# Mutations in a minibinder against a DUF952 domain-containing protein

Target, a DUF952 domain-containing protein from Dikarya (possibly a single domain of it): MSTESANPTYIYKLIPYTAPPPTPLPPALPVSELDQKSGFIHLSTALQIPGTLKHFFTDDPSVYILRIPYSAIEKDIRWESPDAKVCGSRPGESLFPHLYNGLKLGRDEVDSMQAWTRTEGGGWDEALKQAQEWLVL

Starting 66-residue minibinder: MSALERRRKALEKSDYFDLAWFIIREFVKVDPEEAERVLEEAGDDFDKFMRLARKLPKFRKLLKLR

Predicted starting complex, target first:
């Protein structure tokens, strides 16, 4: 049995509350300094979002989440370990979707957007519960 | 063993997330002594690493680069 997972239907981009996406979305959103320095756009599967929020959005009051059909970006996705030293052609344990398309993500890729609010004491649990149908596993 | 190699080894045994590698690498560049201290104290415990590092102004600044 292969250890690879099936390709996701959607892939997600988390954007800090300090950089609200322009509305309407431009053809290319502003690129974070982290993505610029990485040379690719950091994305997440639905399963990877809770951990990312827990560790990197711990103190943020809100977050923007963009949903992207995988088919729109599939040809430019590499499934990589965080250090990019282990690669697979498909999703797998500890592999993350990195978008290698020249740092372009915007209205042509994104099909919807949500803004989530962190609660005191509950963290992101309520937002994740309310978004469970929108977060396609 | 270099500080970078120690950092890699400490993290290879933990569940860490996509952004961790890049941010920790940047932290080692901007304050190698403090990064080494936190990595040594945390060992392979990623939750402990993040708890210690989030107290540090230079690390909090790096989190803003997301």
């Amino acid at each position: 049995m292969s250890t690879e997972s099936a390709n996701p239907t959607y892939i997600y981009k988390l954007i800090p509350y300090t950089a609200p996406p322009p509305t309407p979305l431009p053809p290319a959103l502003p690129v974070s300094e982290l993505d610029q320095k990485s040379g690719f756009i950091h994305l997440s599967t639905a399963l990877q979002i809770p951990g990312t929020l827990k560790h990197f959005f711990t103190d943020d009051p809100s977050v923007y989440i963009l949903r992207i059909p995988y088919s729109a970006i599939e040809k430019d996705i590499r499934w990589e370990s965080p250090d990019a030293k282990v690669c697979g052609s498909r999703p797998g344990e500890s592999l993350f979707p990195h978008l290698y398309n020249g740092l372009k993500l915007g209205r042509d890729e994104v099909d919807s957007m949500q803004a989530w609010t962190r609660t005191e004491g509950g963290g992101w649990d309520e937002a994740l519960k309310q978004a469970q149908e929108w977060l396609v596993l | 063993m270099s500080a970078l190699e120690r950092r890699r080894k400490a993290l290879e045994k933990s569940d860490y997330f996509d952004l961790a590698w890049f941010i920790i690498r940047e932290f080692v560049k901007v304050d190698p002594e403090e990064a080494e201290r936190v990595l040594e104290e945390a060992g392979d415990d990623f939750d402990k690493f993040m708890r210690l590092a989030r107290k540090l102004p230079k690390f909090r600044k790096l989190l803003k680069l997301r």

The target site included a helical stretch bearing Leu34 and Lys37, another running from Gln48 to Phe56, strand residues Phe96 and His98, and loop residues such as His42 and Asp60. The binder met it through helices 2, 4 and 5 and its terminal Arg66. All structures and binding outcomes were computed, and none was measured.

Round 1. Engineered into the starting design, D47W + R54T greatly loosened predicted binding. In binder helix 4, Asp47 had formed a salt bridge with target Lys54, and Arg54 had rested against target Thr58. The variant could not be docked with confidence, so its contacts remained unknown, and it was dropped.

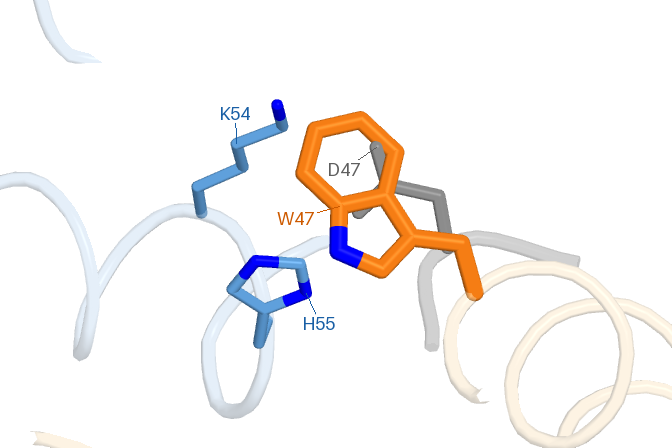
D47W near target Lys54 and His55, with the variant laid onto the earlier pose, the old side chain gray, the new one orange and target residues blue. Dashes in these pictures mark polar contacts in a single prediction; the discussion ignores those that don't recur across predictions.

Round 2. D15S + F17A markedly stabilized the modelled complex. Binder loop residue Asp15 had lacked a steady partner, whereas serine reached target Gln48. In helix 2, Phe17 had lain against target Gly51 and His55, while alanine met target Phe96. Binder Tyr16 and Phe46 gained contact with target Phe56, and binder Lys13 with target Glu93. Removing a charge and a bulky ring may have allowed closer seating. The pair became the current lead.

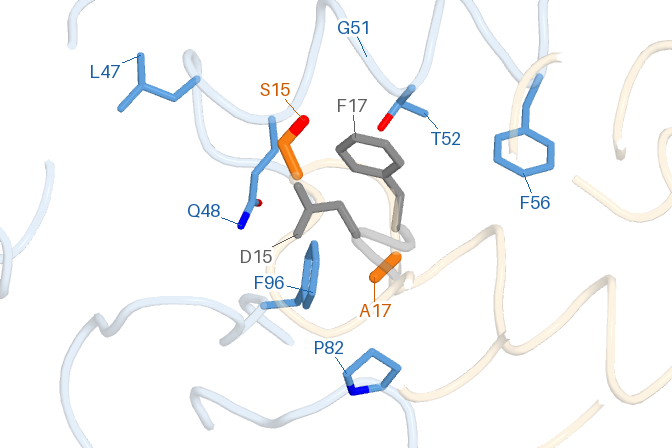
F17A and D15S with target Gln48, Gly51, Phe56 and Phe96.

Round 3. Swapping in D18E gave a much weaker predicted binder, which was discarded. Asp18 in binder helix 2 had hydrogen-bonded to target His42 and His98 and packed against Phe96 and His98. Glutamate kept both bonds, but its packing moved from His98 to His42, and binder Lys13 lost target Glu93. With the charge unchanged, the extra methylene probably fitted poorly at the histidine pair.

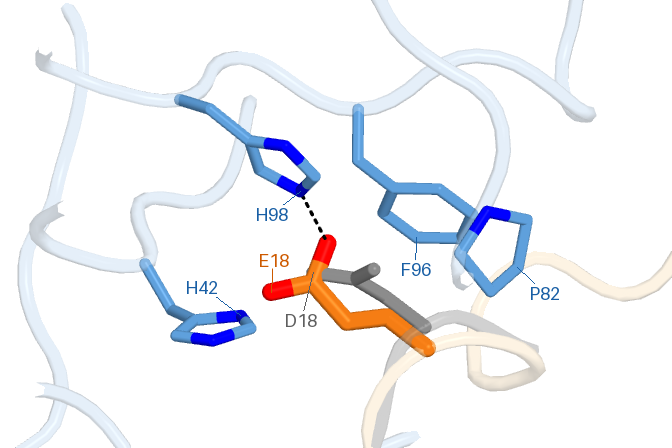
D18E with target His42, Phe96 and His98.

Round 4. The change I23L + R25K + L65M tightened the binder's predicted hold. In helix 2, Leu23 touched target Phe56 as isoleucine had, and Lys25 gave up arginine's marginal contact with target Pro82. In helix 5, Leu65 had packed against target Glu33 and made a backbone hydrogen bond to Leu34. Met65 bonded to both backbones and extended its packing to Leu34 and Lys37, while binder Glu26 gained a salt bridge to that lysine. Methionine's flexible reach plausibly helped, but was not tested alone. All three mutations entered the current lead.

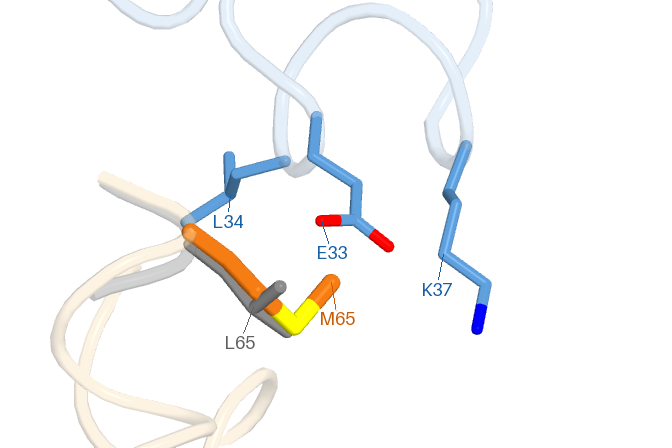
L65M with target Glu33, Leu34 and Lys37.

Round 5. Introduced into the current lead, E12A + F22Y + M65L sharply loosened computed binding. Binder loop position 12 remained peripheral. In helix 2, Phe22 had covered target Leu34 and Lys37, whereas tyrosine left Lys37 for Phe40 and His42. Leu65 kept the backbone bonds but packed only against target Glu33. The pose shifted, and binder Ser15, Ala17 and Glu26 lost their partners. Poorer coverage of target Lys37 may have contributed, and the set was rejected.

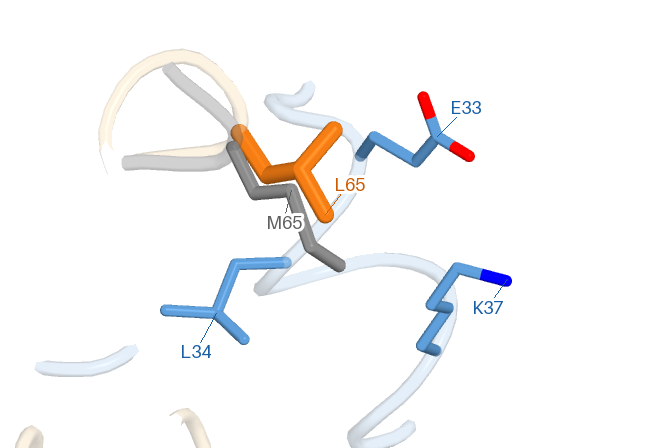
M65L with target Glu33, Leu34 and Lys37.

Round 6. E26D + L63F strongly destabilized the predicted complex and was not retained. Asp26 in binder helix 2 kept the salt bridge to target Lys37, and Phe63 in helix 5 met target Phe56 as leucine had. The contacts did not explain the loss, although aspartate is a poorer helix former and the larger ring may have crowded Phe56.

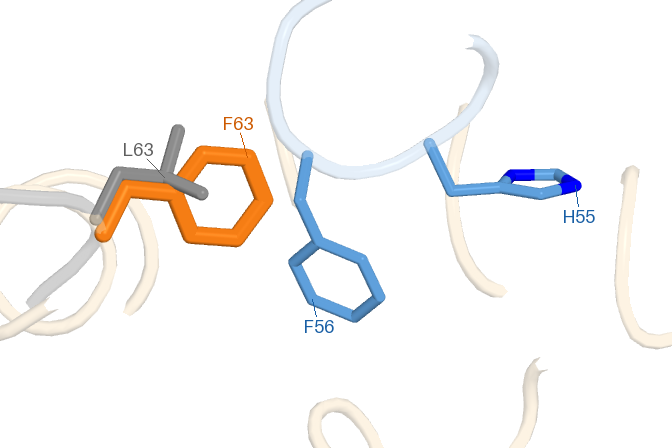
L63F with target His55 and Phe56.

Round 7. With F22M + R66K, the binder was predicted to be weaker, and the current lead stood. Binder Met22 retained target Leu34 but lost Lys37. Arg66 had packed against target Pro16 and Phe57, hydrogen-bonded with Ser32 and the Phe56 backbone, and paired with Asp60. Lysine preserved the polar links but exchanged Pro16 for Phe56. Binder Glu26 and Asp47 also lost their salt bridges. The broad, flat groups of phenylalanine and arginine may have filled these sites better.

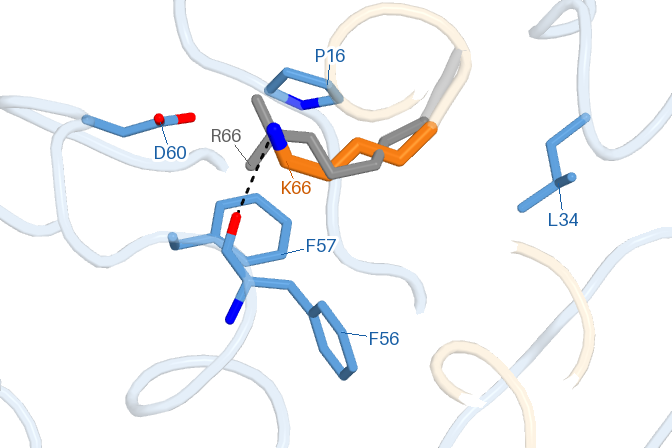
R66K with target Pro16, Phe56, Phe57 and Asp60.

Round 8. The change E12H left the computed hold neither tighter nor looser. Both side chains only grazed target Ser94, suggesting that this binder loop position contributed little. Glu12 was kept.

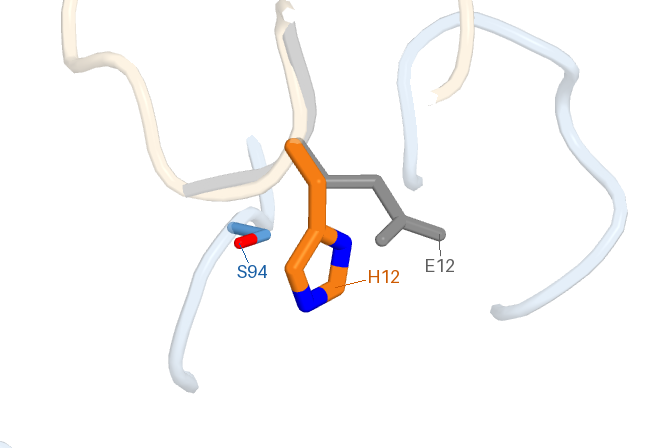
E12H with target Ser94.

Round 9. Built into the current lead, L23E + R66Q greatly loosened modelled binding. Binder Leu23 had packed against target Phe56, but glutamate merely brushed it and Leu34. Binder Gln66 touched only Phe56, losing arginine's hydrogen bonds and its salt bridge to target Asp60. Both a charge beside a hydrophobic patch and the loss of a charge pair were plausible costs. Neither mutation was kept.

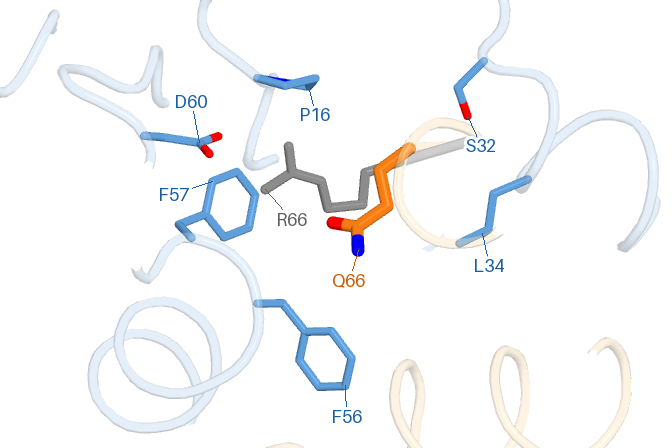
R66Q with target Pro16, Ser32, Phe56, Phe57 and Asp60.

Round 10. A20I substantially destabilized the computed complex and was dropped. In binder helix 2, both alanine and isoleucine contacted target Phe56. However, binder Phe46 lost that ring and Ser15 lost target Gln48, while Leu19 gained target His42. The branched side chain probably wedged apart surfaces that a methyl group had let meet.

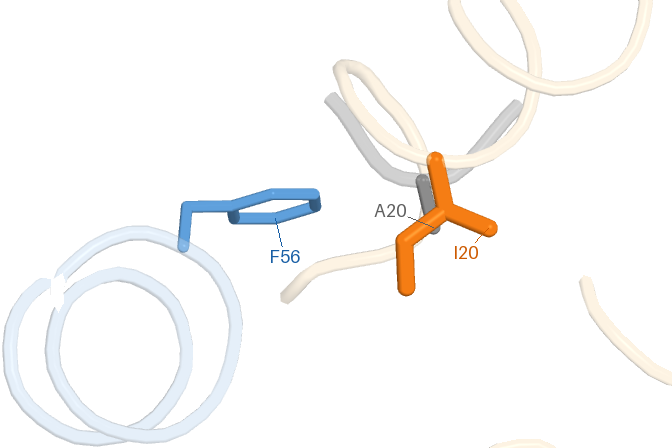
A20I with target Phe56.

Round 11. Swapping in D18E + L56N produced a weaker predicted binder, which was set aside. Binder Glu18 here lost both histidine hydrogen bonds and lay against target Ser94, and the Glu26 salt bridge disappeared. Binder loop position 56 had no steady partner before or after. Given round 3, D18E was the likelier cause.

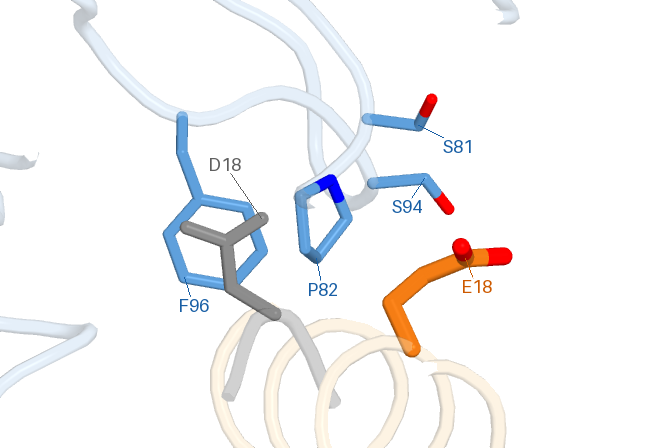
D18E with target Pro82, Ser94 and Phe96, the old binder laid onto the new pose.

Round 12. The change S14G + D18E made the predicted hold far looser and was rejected. Binder loop position 14 stayed marginal, skimming target Phe96. Glu18 kept both histidine bonds and added packing against target His42, but binder Ala17 lost Phe96. New contacts from binder Leu19 and Phe22 to His42 did not compensate, again suggesting that glutamate was too long.

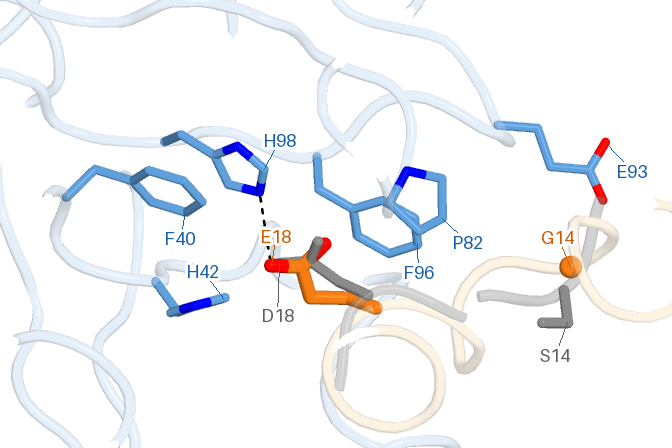
D18E and S14G with target His42, Phe96 and His98.

Round 13. Engineered into the current lead, Y16F preserved predicted binding. Either ring in this binder loop lay against target Gly51, His55 and Phe56, so the hydroxyl appeared dispensable. Binder Asp47 lost its salt bridge and Arg54 gained a hydrogen bond to target Thr58, with no evident net effect. Tyr16 was retained.

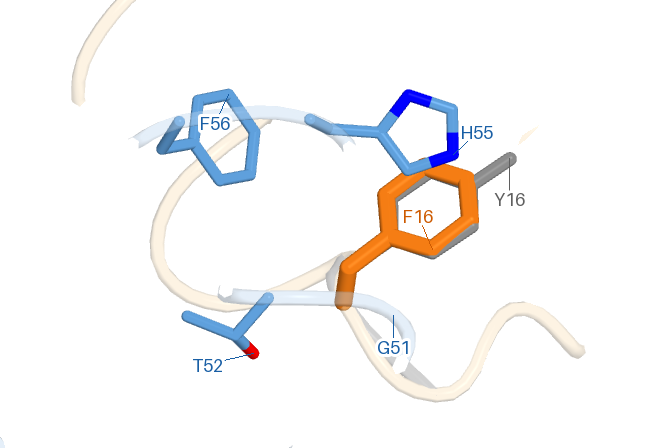
Y16F with target Gly51, His55 and Phe56.

Round 14. S14W + S15A heavily destabilized the modelled complex and was discarded. In the binder loop, Trp14 only grazed target Phe96, much as serine had, so its bulk added no real packing. Ala15 kept just a faint contact with target Gln48, and binder Ala17 lost Phe96. Either mutation could have unseated the loop.

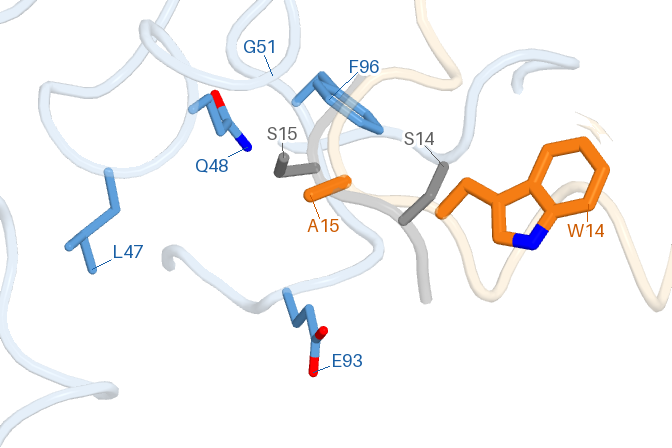
S15A and S14W with target Gln48 and Phe96.

Round 15. With K13G, the binder was predicted to be stronger. Binder loop residue Lys13 had packed against target Glu93 and formed a salt bridge with it, whereas glycine only skimmed Glu93 and Ser94. The contacts did not account for the gain, though glycine may have eased the turn into helix 2. This variant became the current lead.

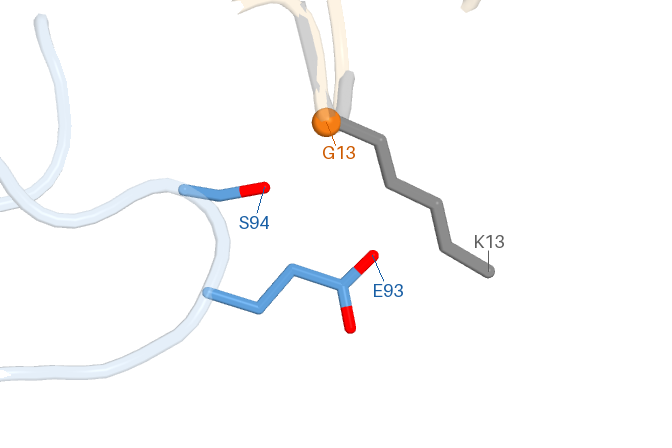
K13G with target Glu93 and Ser94.

Round 16. The change Y16N + A17I left the computed hold much looser and was not adopted. Binder Tyr16 had covered target Gly51 and His55, but asparagine reached only Gly51. Binder Ile17 kept target Phe96 and added Pro82. Loss of the ring, crowding at position 17, or both could have been responsible.

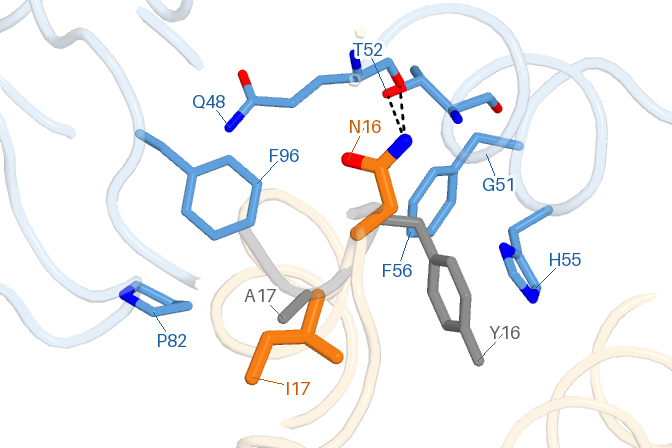
Y16N and A17I with target Gly51, His55, Pro82 and Phe96.

The best design was that of round 15, carrying K13G + D15S + F17A + I23L + R25K + L65M. It had a confidently modelled interface and was predicted to bind far better than the start.

Final sequence: MSALERRRKALEGSSYADLAWFLIKEFVKVDPEEAERVLEEAGDDFDKFMRLARKLPKFRKLLKMR

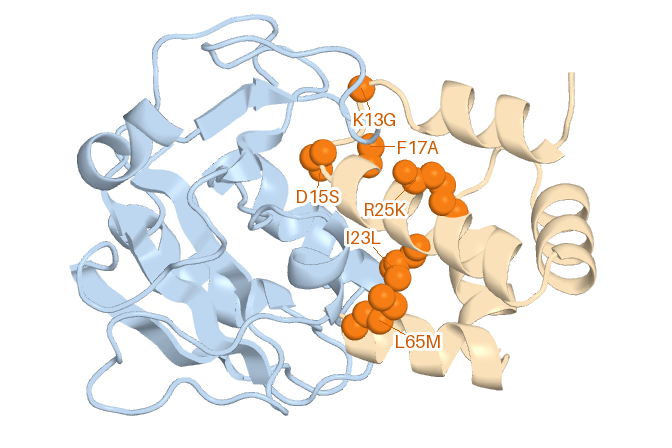
The final complex, with the target pale blue, the binder pale orange and side chains that differ from the start as orange spheres.

Overall, the predictions favored a close hydrophobic fit around target His55 and Phe56, supplied by binder Leu19, Ala20, Leu23, Phe46, Met50, Leu63 and an aromatic ring at position 16. They favored binder Phe22, Met65 and Glu26 around target Leu34 and Lys37, the short acid Asp18 at target His42 and His98, and Arg66 reaching target Asp60. Near the start of binder helix 2, they preferred small residues: Gly13, Ser15 and Ala17. The clearest mutations to avoid, each tested alone, were lengthening Asp18 to glutamate and enlarging Ala20 to isoleucine. Evidence from combined mutations also argued against bulk at binder positions 14, 17 and 63, an acid at 23, and replacing Phe22 or Arg66.